# Shaping a nanobody against an SMI1/KNR4 family protein

A tryptophan on a β-strand is the most distinctive residue of this site, which also takes in a helix and several loops. The target is an SMI1/KNR4 family protein from the Terrabacteria group, possibly just one domain of it, and the binder is a 112-residue nanobody.

Target sequence: MFPPQEAGPGLDADRESNGIEGEYGDGLVWSADRIAVENRTLRADAELATLYMPFDSLLFFADAGNGDLFALLPRIDRPDVFVWNHEDDSRTWAAPSLATYLEWRSTGQIEL

Starting nanobody: EVQLVESGGGLVQAGGSLRLSCVASGITVEGRQLAWYRQPPGNERDWVATIGKRRILYADSVKGRFTVSRDNAKNTLYLQMNSLEPEDTATYYCWDPYNFIWGQGTLVTVSS

In silico complex, binder last:
């Protein structure tokens, strides 16, 4: 159980996170706390379990800005980035590494 | 059962060309996201190119020299390699990221 992040004295929690911010305020990589909370929430949600295949193989780490989520696959020995499509539940390759994902996100090259 | 079988590797002099083939069974290559990777001797497997629904993406080191295409009638993915350099020496693999299936690989050796 994580306490909710709140604006502390002088600074909001987002400035103190391990996250990486994008050009339009979108997180390119969520903070460690957000990664933990979002993944726990999605994996435990009974309503989502009626709509989608299990998320156990995915580690979500960023929004694509349209409801889709970027993920790593920690169960395979590969650094590739995948995207989960919330409309059709597809899990497709997005980038060969987190470093390339960051480069392609910042230049608009990721195919969604 | 999904299977990918690469062929077309061999010994070629620098500046030369080769075309690699990846014949698929158990899946249809049309419209499917598929990729080429390569593993130089003694090194990790590096991304080369990915063909998706709308775009073909290439690693910077091969842009302008390598071309990916598919022949849907033969259910085959191709990698045309031109202007080969000794640094292109590697075992080349076809990859289906949806099923996490690799081919057996085909060795390309580029001599100076």
């Amino acid at each position: 159980m994580f306490p909710p992040q709140e604006a502390g004295p002088g600074l909001d929690a987002d400035r103190e996170s391990n996250g990486i911010e994008g050009e339009y305020g979108d997180g390119l990589v969520w903070s460690a706390d957000r990664i933990a909370v979002e993944n726990r929430t999605l994996r435990a949600d009974a309503e989502l379990a009626t709509l989608y295949m299990p998320f156990d193989s995915l580690l979500f780490f960023a929004d694509a800005g349209n409801g889709d989520l970027f993920a790593l696959l920690p169960r395979i020995d590969r650094p590739d980035v995948f995207v989960w499509n919330h409309e059709d539940d597809s899990r497709t390759w997005a980038a060969p590494s987190l470093a390339t994902y960051l480069e392609w996100r910042s230049t608009g090259q990721i195919e969604l | 059962e999904v299977q990918l079988v690469e062929s077309g590797g061999g010994l070629v002099q620098a500046g030369g060309s080769l075309r690699l083939s990846c014949v698929a069974s158990g899946i249809t290559v049309e419209g499917r996201q598929l990729a080429w990777y390569r593993q130089p001797p003694g090194n990790e497997r590096d991304w080369v190119a990915t063909i998706g629904k709308r775009r073909i993406l290439y690693a910077d080191s091969v842009k302008g020299r390598f071309t990916v295409s598919r022949d849907n009638a033969k259910n085959t993915l191709y990698l045309q390699m031109n202007s080969l350099e000794p640094e292109d020496t590697a075992t080349y693999y076809c990859w289906d990221p949806y099923n996490f299936i690799w081919g057996q690989g085909t060795l390309v050796t580029v001599s100076s």

Every structure and outcome here is a model's prediction, untested by experiment. Numbering runs sequentially along each chain and follows no antibody scheme.

That tryptophan is the target's Trp93, and the starting nanobody surrounds it with Gln33, Trp47, Thr50, Trp95 and Pro97. Each variant is made from the best design so far, the incumbent, and compared with it. Substitutions are always in the binder, and they carry forward only when a variant becomes the incumbent.

## 1. R54K

What happens when Arg54 in CDR2 becomes lysine?

R54K scores level with the starting design, which remains the incumbent. Both side chains are long and positive, and each only grazes the target's Glu111, so there seems little to gain or lose.

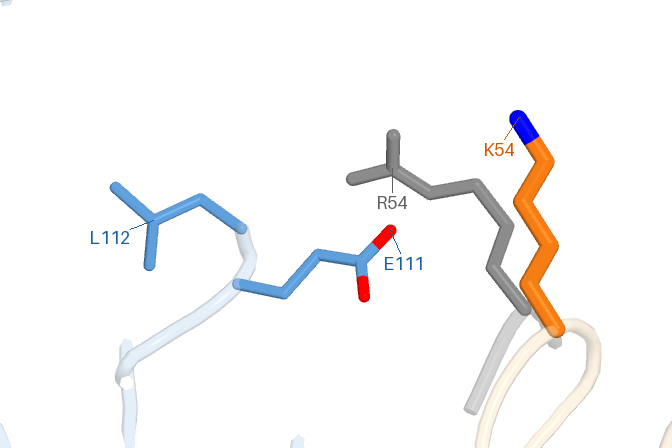
R54K beside the target's Glu111 and Leu112, with the old side chain gray, the new one orange and target residues blue. The close-ups each come from a single predicted structure, whose polar contacts are dashed; the text follows the consensus of the predictions, so the two can differ.

## 2. Q33K

How does lysine fare in place of Gln33 in CDR1?

Q33K is predicted to be very damaging. Glutamine lies against the target's Trp93 and hydrogen-bonds to its backbone, whereas the variant has no reliable pose. Lysine probably cannot reproduce the neutral amide's bonding, and it brings a charge into a close contact.

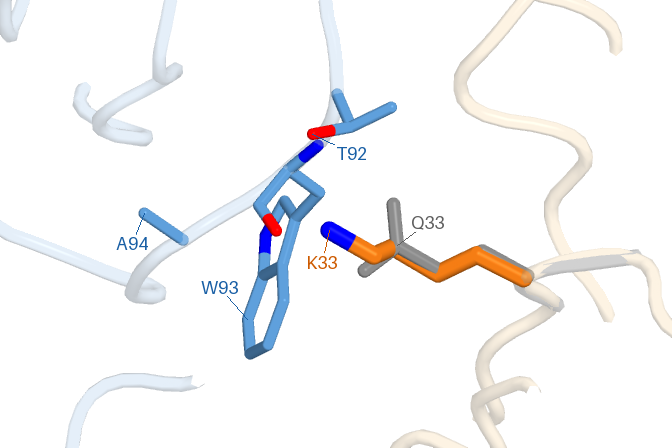
Q33K laid onto the earlier pose, with the target's Thr92, Trp93 and Ala94.

## 3. Q33E + R54S + R55N + F100Y

What follows from changing all three CDRs together?

Q33E + R54S + R55N + F100Y scores far below the incumbent, with no dependable placement on the target. It alters Gln33's contact with the target's Trp93, Arg55's hydrogen bond to the backbone of Gln109, and Phe100's packing against Leu73, Ile76 and Phe82. Losing Arg54 as well makes the binder markedly more negative opposite an acidic target. Any of these could contribute.

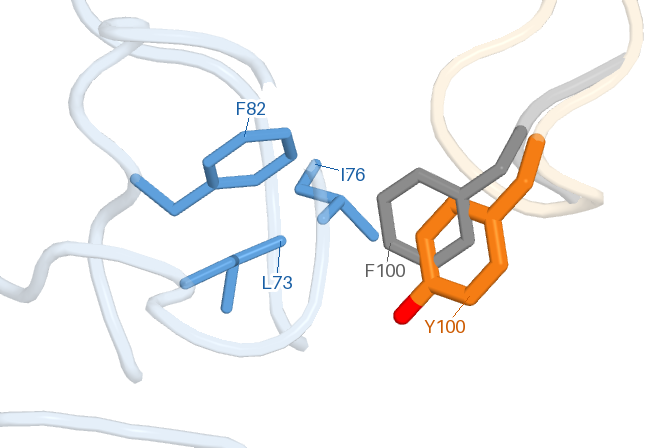
F100Y laid onto the earlier pose, with the target's Leu73, Ile76 and Phe82.

## 4. P97G

What is the effect of glycine at Pro97 in CDR3?

P97G comes out far behind in the prediction. Proline's ring rests against the target's Phe82 and Trp93, and without it the model cannot settle on a pose. Glycine offers no side chain for packing and probably loosens the loop too.

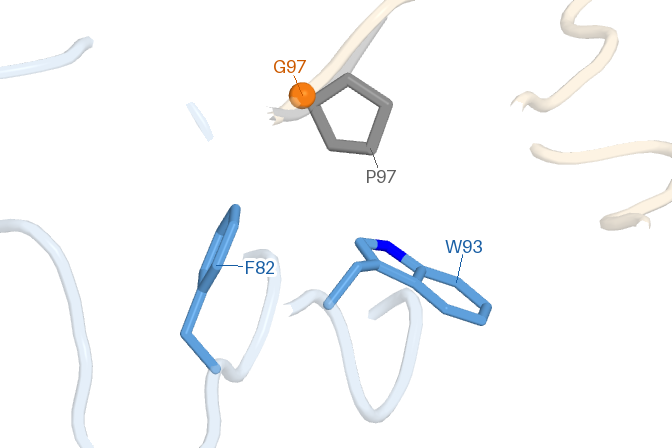
P97G laid onto the earlier pose, with the target's Phe82 and Trp93.

## 5. P97Y

And what of tyrosine at the same position?

P97Y also scores far below the incumbent, and its placement is uncertain. An aromatic ring might seem a natural partner for the target's Phe82 and Trp93. Taken with the glycine result, however, this suggests that proline's compact shape and backbone restraint matter more than available surface.

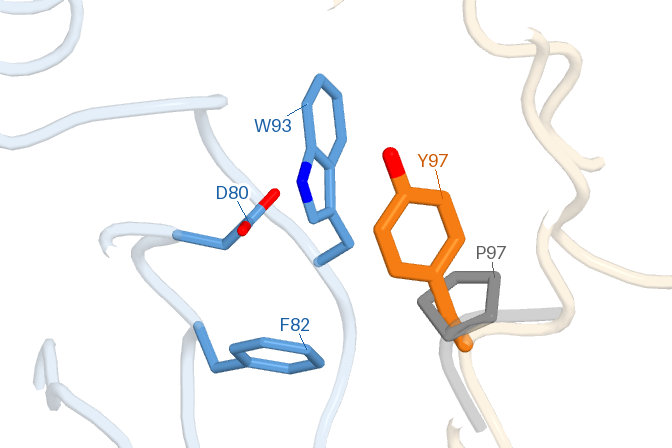
P97Y with the target's Asp80, Phe82 and Trp93.

## 6. G52F

How does phenylalanine do in place of Gly52 in CDR2?

G52F is predicted to be severely damaging. Glycine has no lasting contact with the target, yet the variant lacks a credible pose. A large ring may crowd the interface or distort CDR2, so a position without contacts is not necessarily free space.

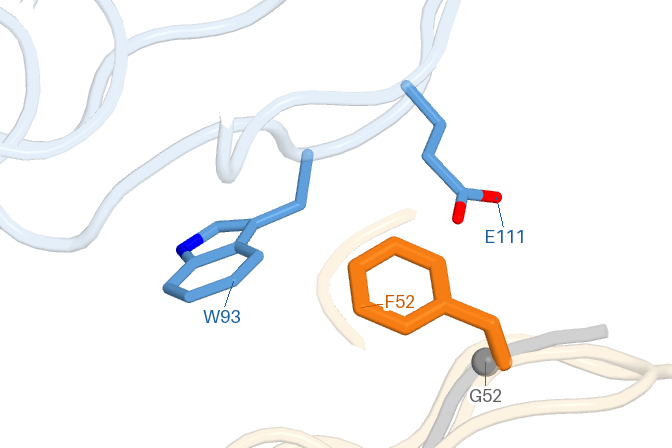
G52F with the target's Trp93 and Glu111.

## 7. Q33I

What does a hydrophobic isoleucine do at position 33?

Q33I falls far behind the incumbent and yields no trustworthy pose. Isoleucine could in principle pack against the target's Trp93, but its side chain cannot make glutamine's hydrogen bond to the backbone. As with lysine, the missing amide is a plausible cause.

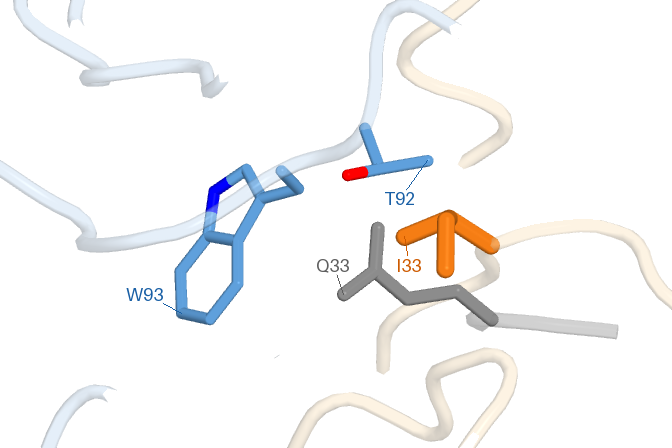
Q33I with the target's Thr92 and Trp93.

## 8. G52S

How does serine compare with glycine at position 52?

G52S comes out ahead in the prediction and becomes the incumbent. Neither residue touches the target consistently, so contacts do not explain the gain. Serine may steady CDR2 while being small enough to fit where phenylalanine apparently does not.

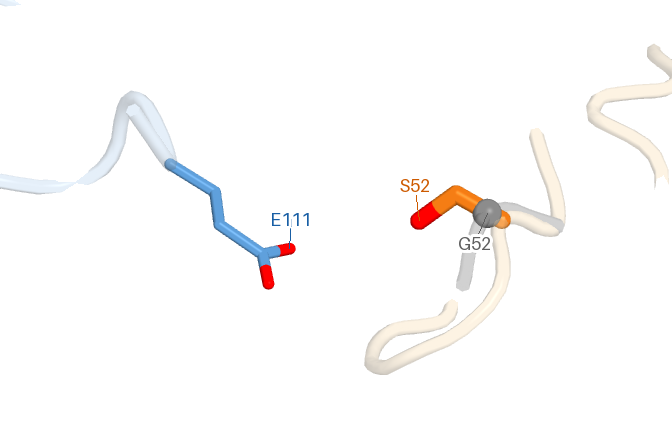
G52S with the target's Glu111.

## 9. T50N

What happens when Thr50 in CDR2 becomes asparagine?

T50N scores far below the incumbent. Threonine packs against the target's Trp93, while the asparagine variant cannot be placed with confidence. The two are similar in size, but threonine's branched shape and methyl group may suit the indole ring better than an amide does.

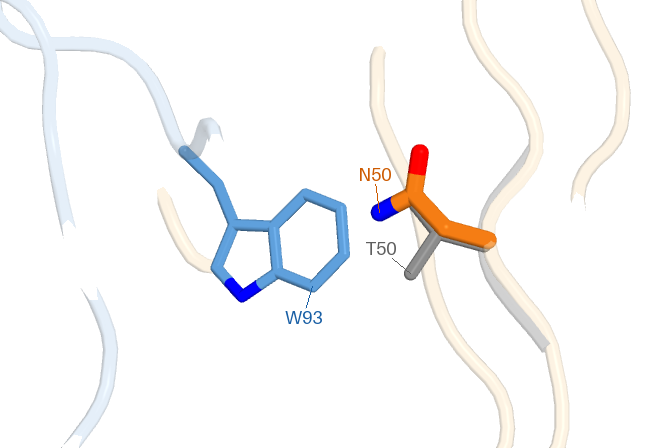
T50N with the target's Trp93.

## 10. R54K

How does lysine at position 54 fare with Ser52 present?

R54K is predicted to be tolerated, with no real change, and the incumbent keeps arginine. Where arginine only brushes the target's Glu111, lysine now packs against it and forms a salt bridge. The bridge brings no evident advantage, perhaps because the cost of shedding water offsets the attraction.

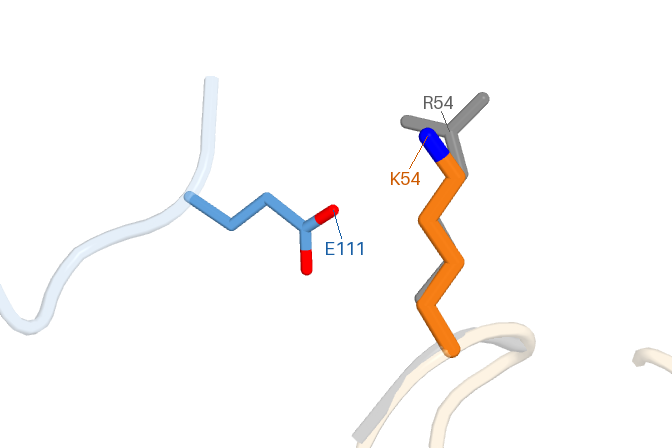
R54K with the target's Glu111.

## 11. L57Y

What is the effect of tyrosine at Leu57 in CDR2?

L57Y is predicted to be advantageous and becomes the incumbent. Leucine packs against the target's helical Trp104. Tyrosine keeps that contact, adds packing against Gln109, and hydrogen-bonds to the backbone of Gln109 and Glu111.

Other binder residues join in. The backbones of Lys53 and Arg54 now bond to the target's Glu111, and Arg55 bonds to the backbone of Gly108. The binder's Asp60 also no longer sits close to the target's like-charged Glu103. A ring tipped with a hydroxyl seems to serve both the hydrophobic patch and the nearby backbone, drawing CDR2 against the target's C-terminal tail.

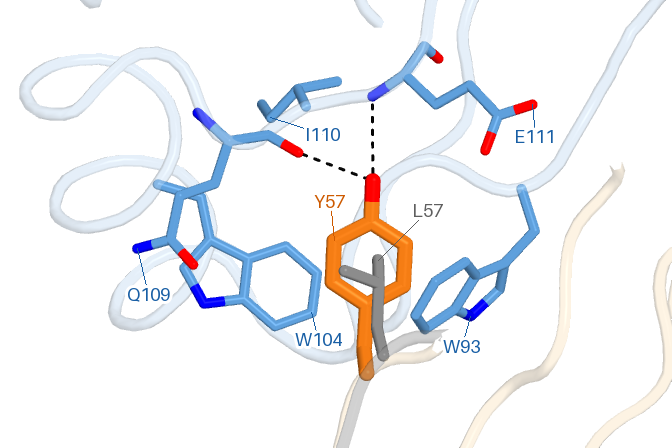
L57Y with the target's Trp93, Trp104, Gln109, Ile110 and Glu111.

## 12. Q33V + S52N + R55H + W95Q

What comes of this set of substitutions across the three CDRs?

Q33V + S52N + R55H + W95Q comes out far behind, and the pose shifts. Val33 still packs against the target's Trp93, but the hydrogen bond to that backbone now comes from Asn52. His55 merely skims Glu111, giving up arginine's bonds to Gly108, Gln109 and Glu111. Gln95 makes no stable contact where tryptophan packed against Asp80 and Trp93.

The binder's Lys53 and Arg54 lose their backbone bonds to Glu111, and its Tyr37 leaves the target's Arg78. New packing, of the binder's Pro97 on Asp80 and Tyr98 on Phe82 and Arg91, apparently does not compensate. No single substitution can be blamed.

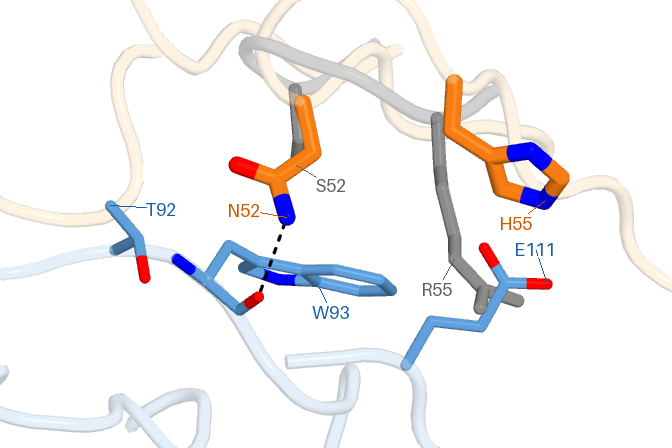
R55H and S52N with the target's Thr92, Trp93 and Glu111, the old binder laid onto the new pose.

## 13. G31N + K53I + R55T + F100L

How does this combination in CDR1, CDR2 and CDR3 perform?

G31N + K53I + R55T + F100L scores above the incumbent and replaces it. Asn31, like glycine, makes no sustained contact, and Ile53 retains lysine's backbone bond to the target's Glu111. Thr55 gives up arginine's contacts with Gly108 and Gln109, but keeps the backbone bond to Glu111 and adds a side-chain bond to it.

Leu100 packs against the target's Leu73 and Ile76 without reaching Phe82, and the binder's Tyr57 stops packing on Gln109. A closer fit around Glu111 may outweigh these losses, but the gain belongs to the set as a whole.

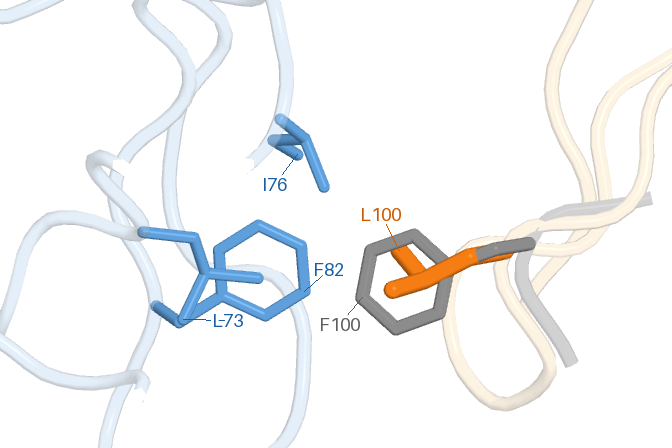
F100L with the target's Leu73, Ile76 and Phe82.

## 14. T50D + R54Q + T55A + Y57A

What happens when the substitutions all fall in CDR2?

T50D + R54Q + T55A + Y57A is predicted to be highly damaging and leaves the pose unresolved. In the incumbent, Arg54 forms a salt bridge with the target's Glu111 and bonds to the backbone of Leu112, while Tyr57 packs against Trp93 and Trp104. The variant removes that charge, that ring and Thr55's hydroxyl, and puts an acid where Thr50 meets Trp93. Their separate effects are unknown.

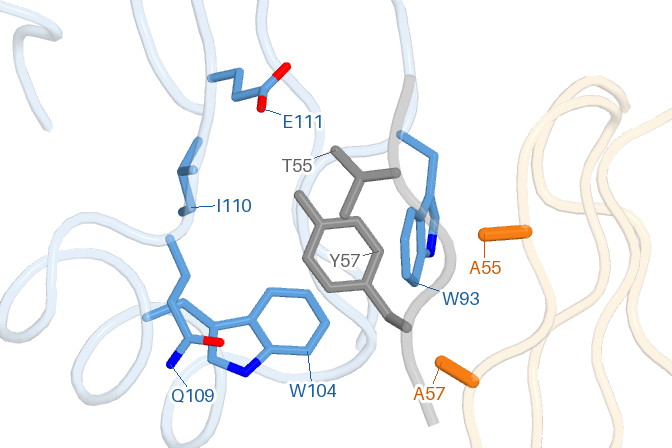
Y57A and T55A with the target's Trp93, Trp104, Gln109, Ile110 and Glu111.

## 15. I53K + T55S + Y57G + L100F

How do two reversions fare alongside serine at 55 and glycine at 57?

I53K + T55S + Y57G + L100F scores far below the incumbent, with no convincing pose. Lys53 and Phe100 both appear in earlier incumbents, and serine keeps a hydroxyl that could reach the target's Glu111. Suspicion therefore falls on Gly57, which forfeits tyrosine's packing and its bonds to the target's backbone, though this variant does not isolate it.

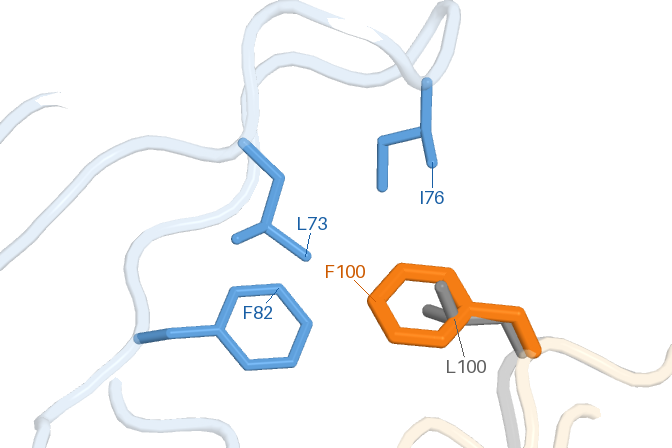
L100F laid onto the earlier pose, with the target's Leu73, Ile76 and Phe82.

## 16. T50V + R54Y + Y57N + L100Y

What results from these exchanges in CDR2 and CDR3?

T50V + R54Y + Y57N + L100Y trails far behind in the prediction and cannot be positioned reliably. Val50 keeps threonine's shape beside the target's Trp93 but lacks its hydroxyl, and Tyr54 cannot form a salt bridge with Glu111. Asn57 offers no aromatic ring to Trp93 and Trp104, while Tyr100 brings a polar group toward Leu73 and Ile76. The loss may have several sources.

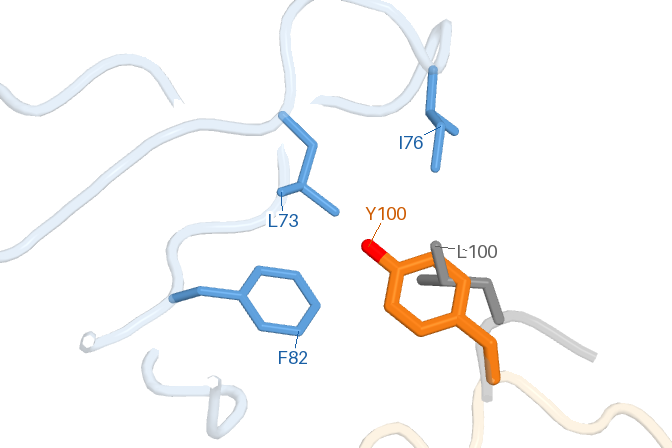
L100Y with the target's Leu73, Ile76 and Phe82.

## 17. Q33F

How does an aromatic ring do at position 33?

Q33F is predicted to be very damaging, and no clear pose emerges. Phenylalanine might stack on the target's Trp93, but it is bulkier than glutamine and cannot bond to the backbone through its side chain. Lysine, isoleucine and phenylalanine each fall far short on their own, which points to a need for glutamine's particular reach and amide.

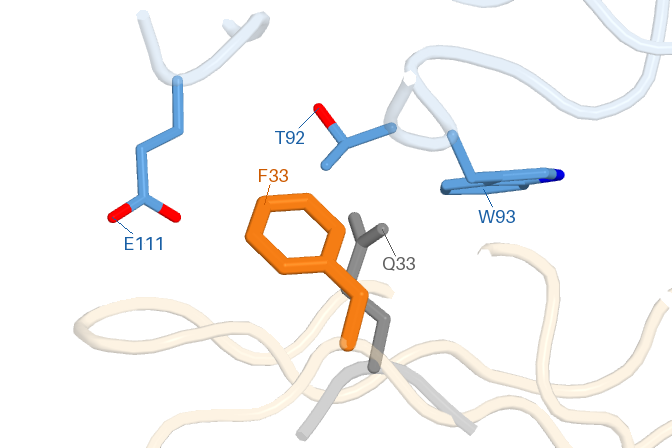
Q33F with the target's Thr92, Trp93 and Glu111.

## What this target wants

The best design is variant 13, which carries G31N + G52S + K53I + R55T + L57Y + F100L. It scores far above the starting nanobody, and its interface is predicted with confidence.

Final nanobody: EVQLVESGGGLVQAGGSLRLSCVASGITVENRQLAWYRQPPGNERDWVATISIRTIYYADSVKGRFTVSRDNAKNTLYLQMNSLEPEDTATYYCWDPYNLIWGQGTLVTVSS

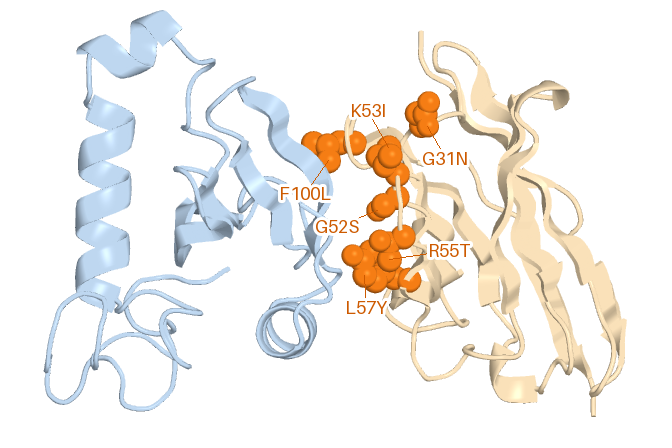
The final complex, with the target pale blue, the binder pale orange and the side chains that differ from the start as orange spheres.

The predictions favor a closely fitted pocket around the target's Trp93, with the binder's Gln33 bonding to the backbone and its Thr50 and compact Pro97 packing alongside. The binder's Trp47 and Trp95 complete that pocket, while Tyr37, Arg45 and Trp102 meet the target's loop around Arg78 and Asp80. None of these five is varied alone.

In CDR2, the models favor a small serine at 52 and a tyrosine at 57 that packs against the target's tryptophans and bonds to its tail. Positions 53 to 55 hold the target's Glu111 through their backbone, with a positive side chain at 54 and a hydroxyl at 55 in the best design. At 100, leucine or phenylalanine covers the target's Leu73 and Ile76.

The predictions argue against replacing Gln33, Thr50 or Pro97, and against bulk at 52. Stripping the ring from 57 or 95 also looks unfavorable, although that evidence comes only from combined substitutions.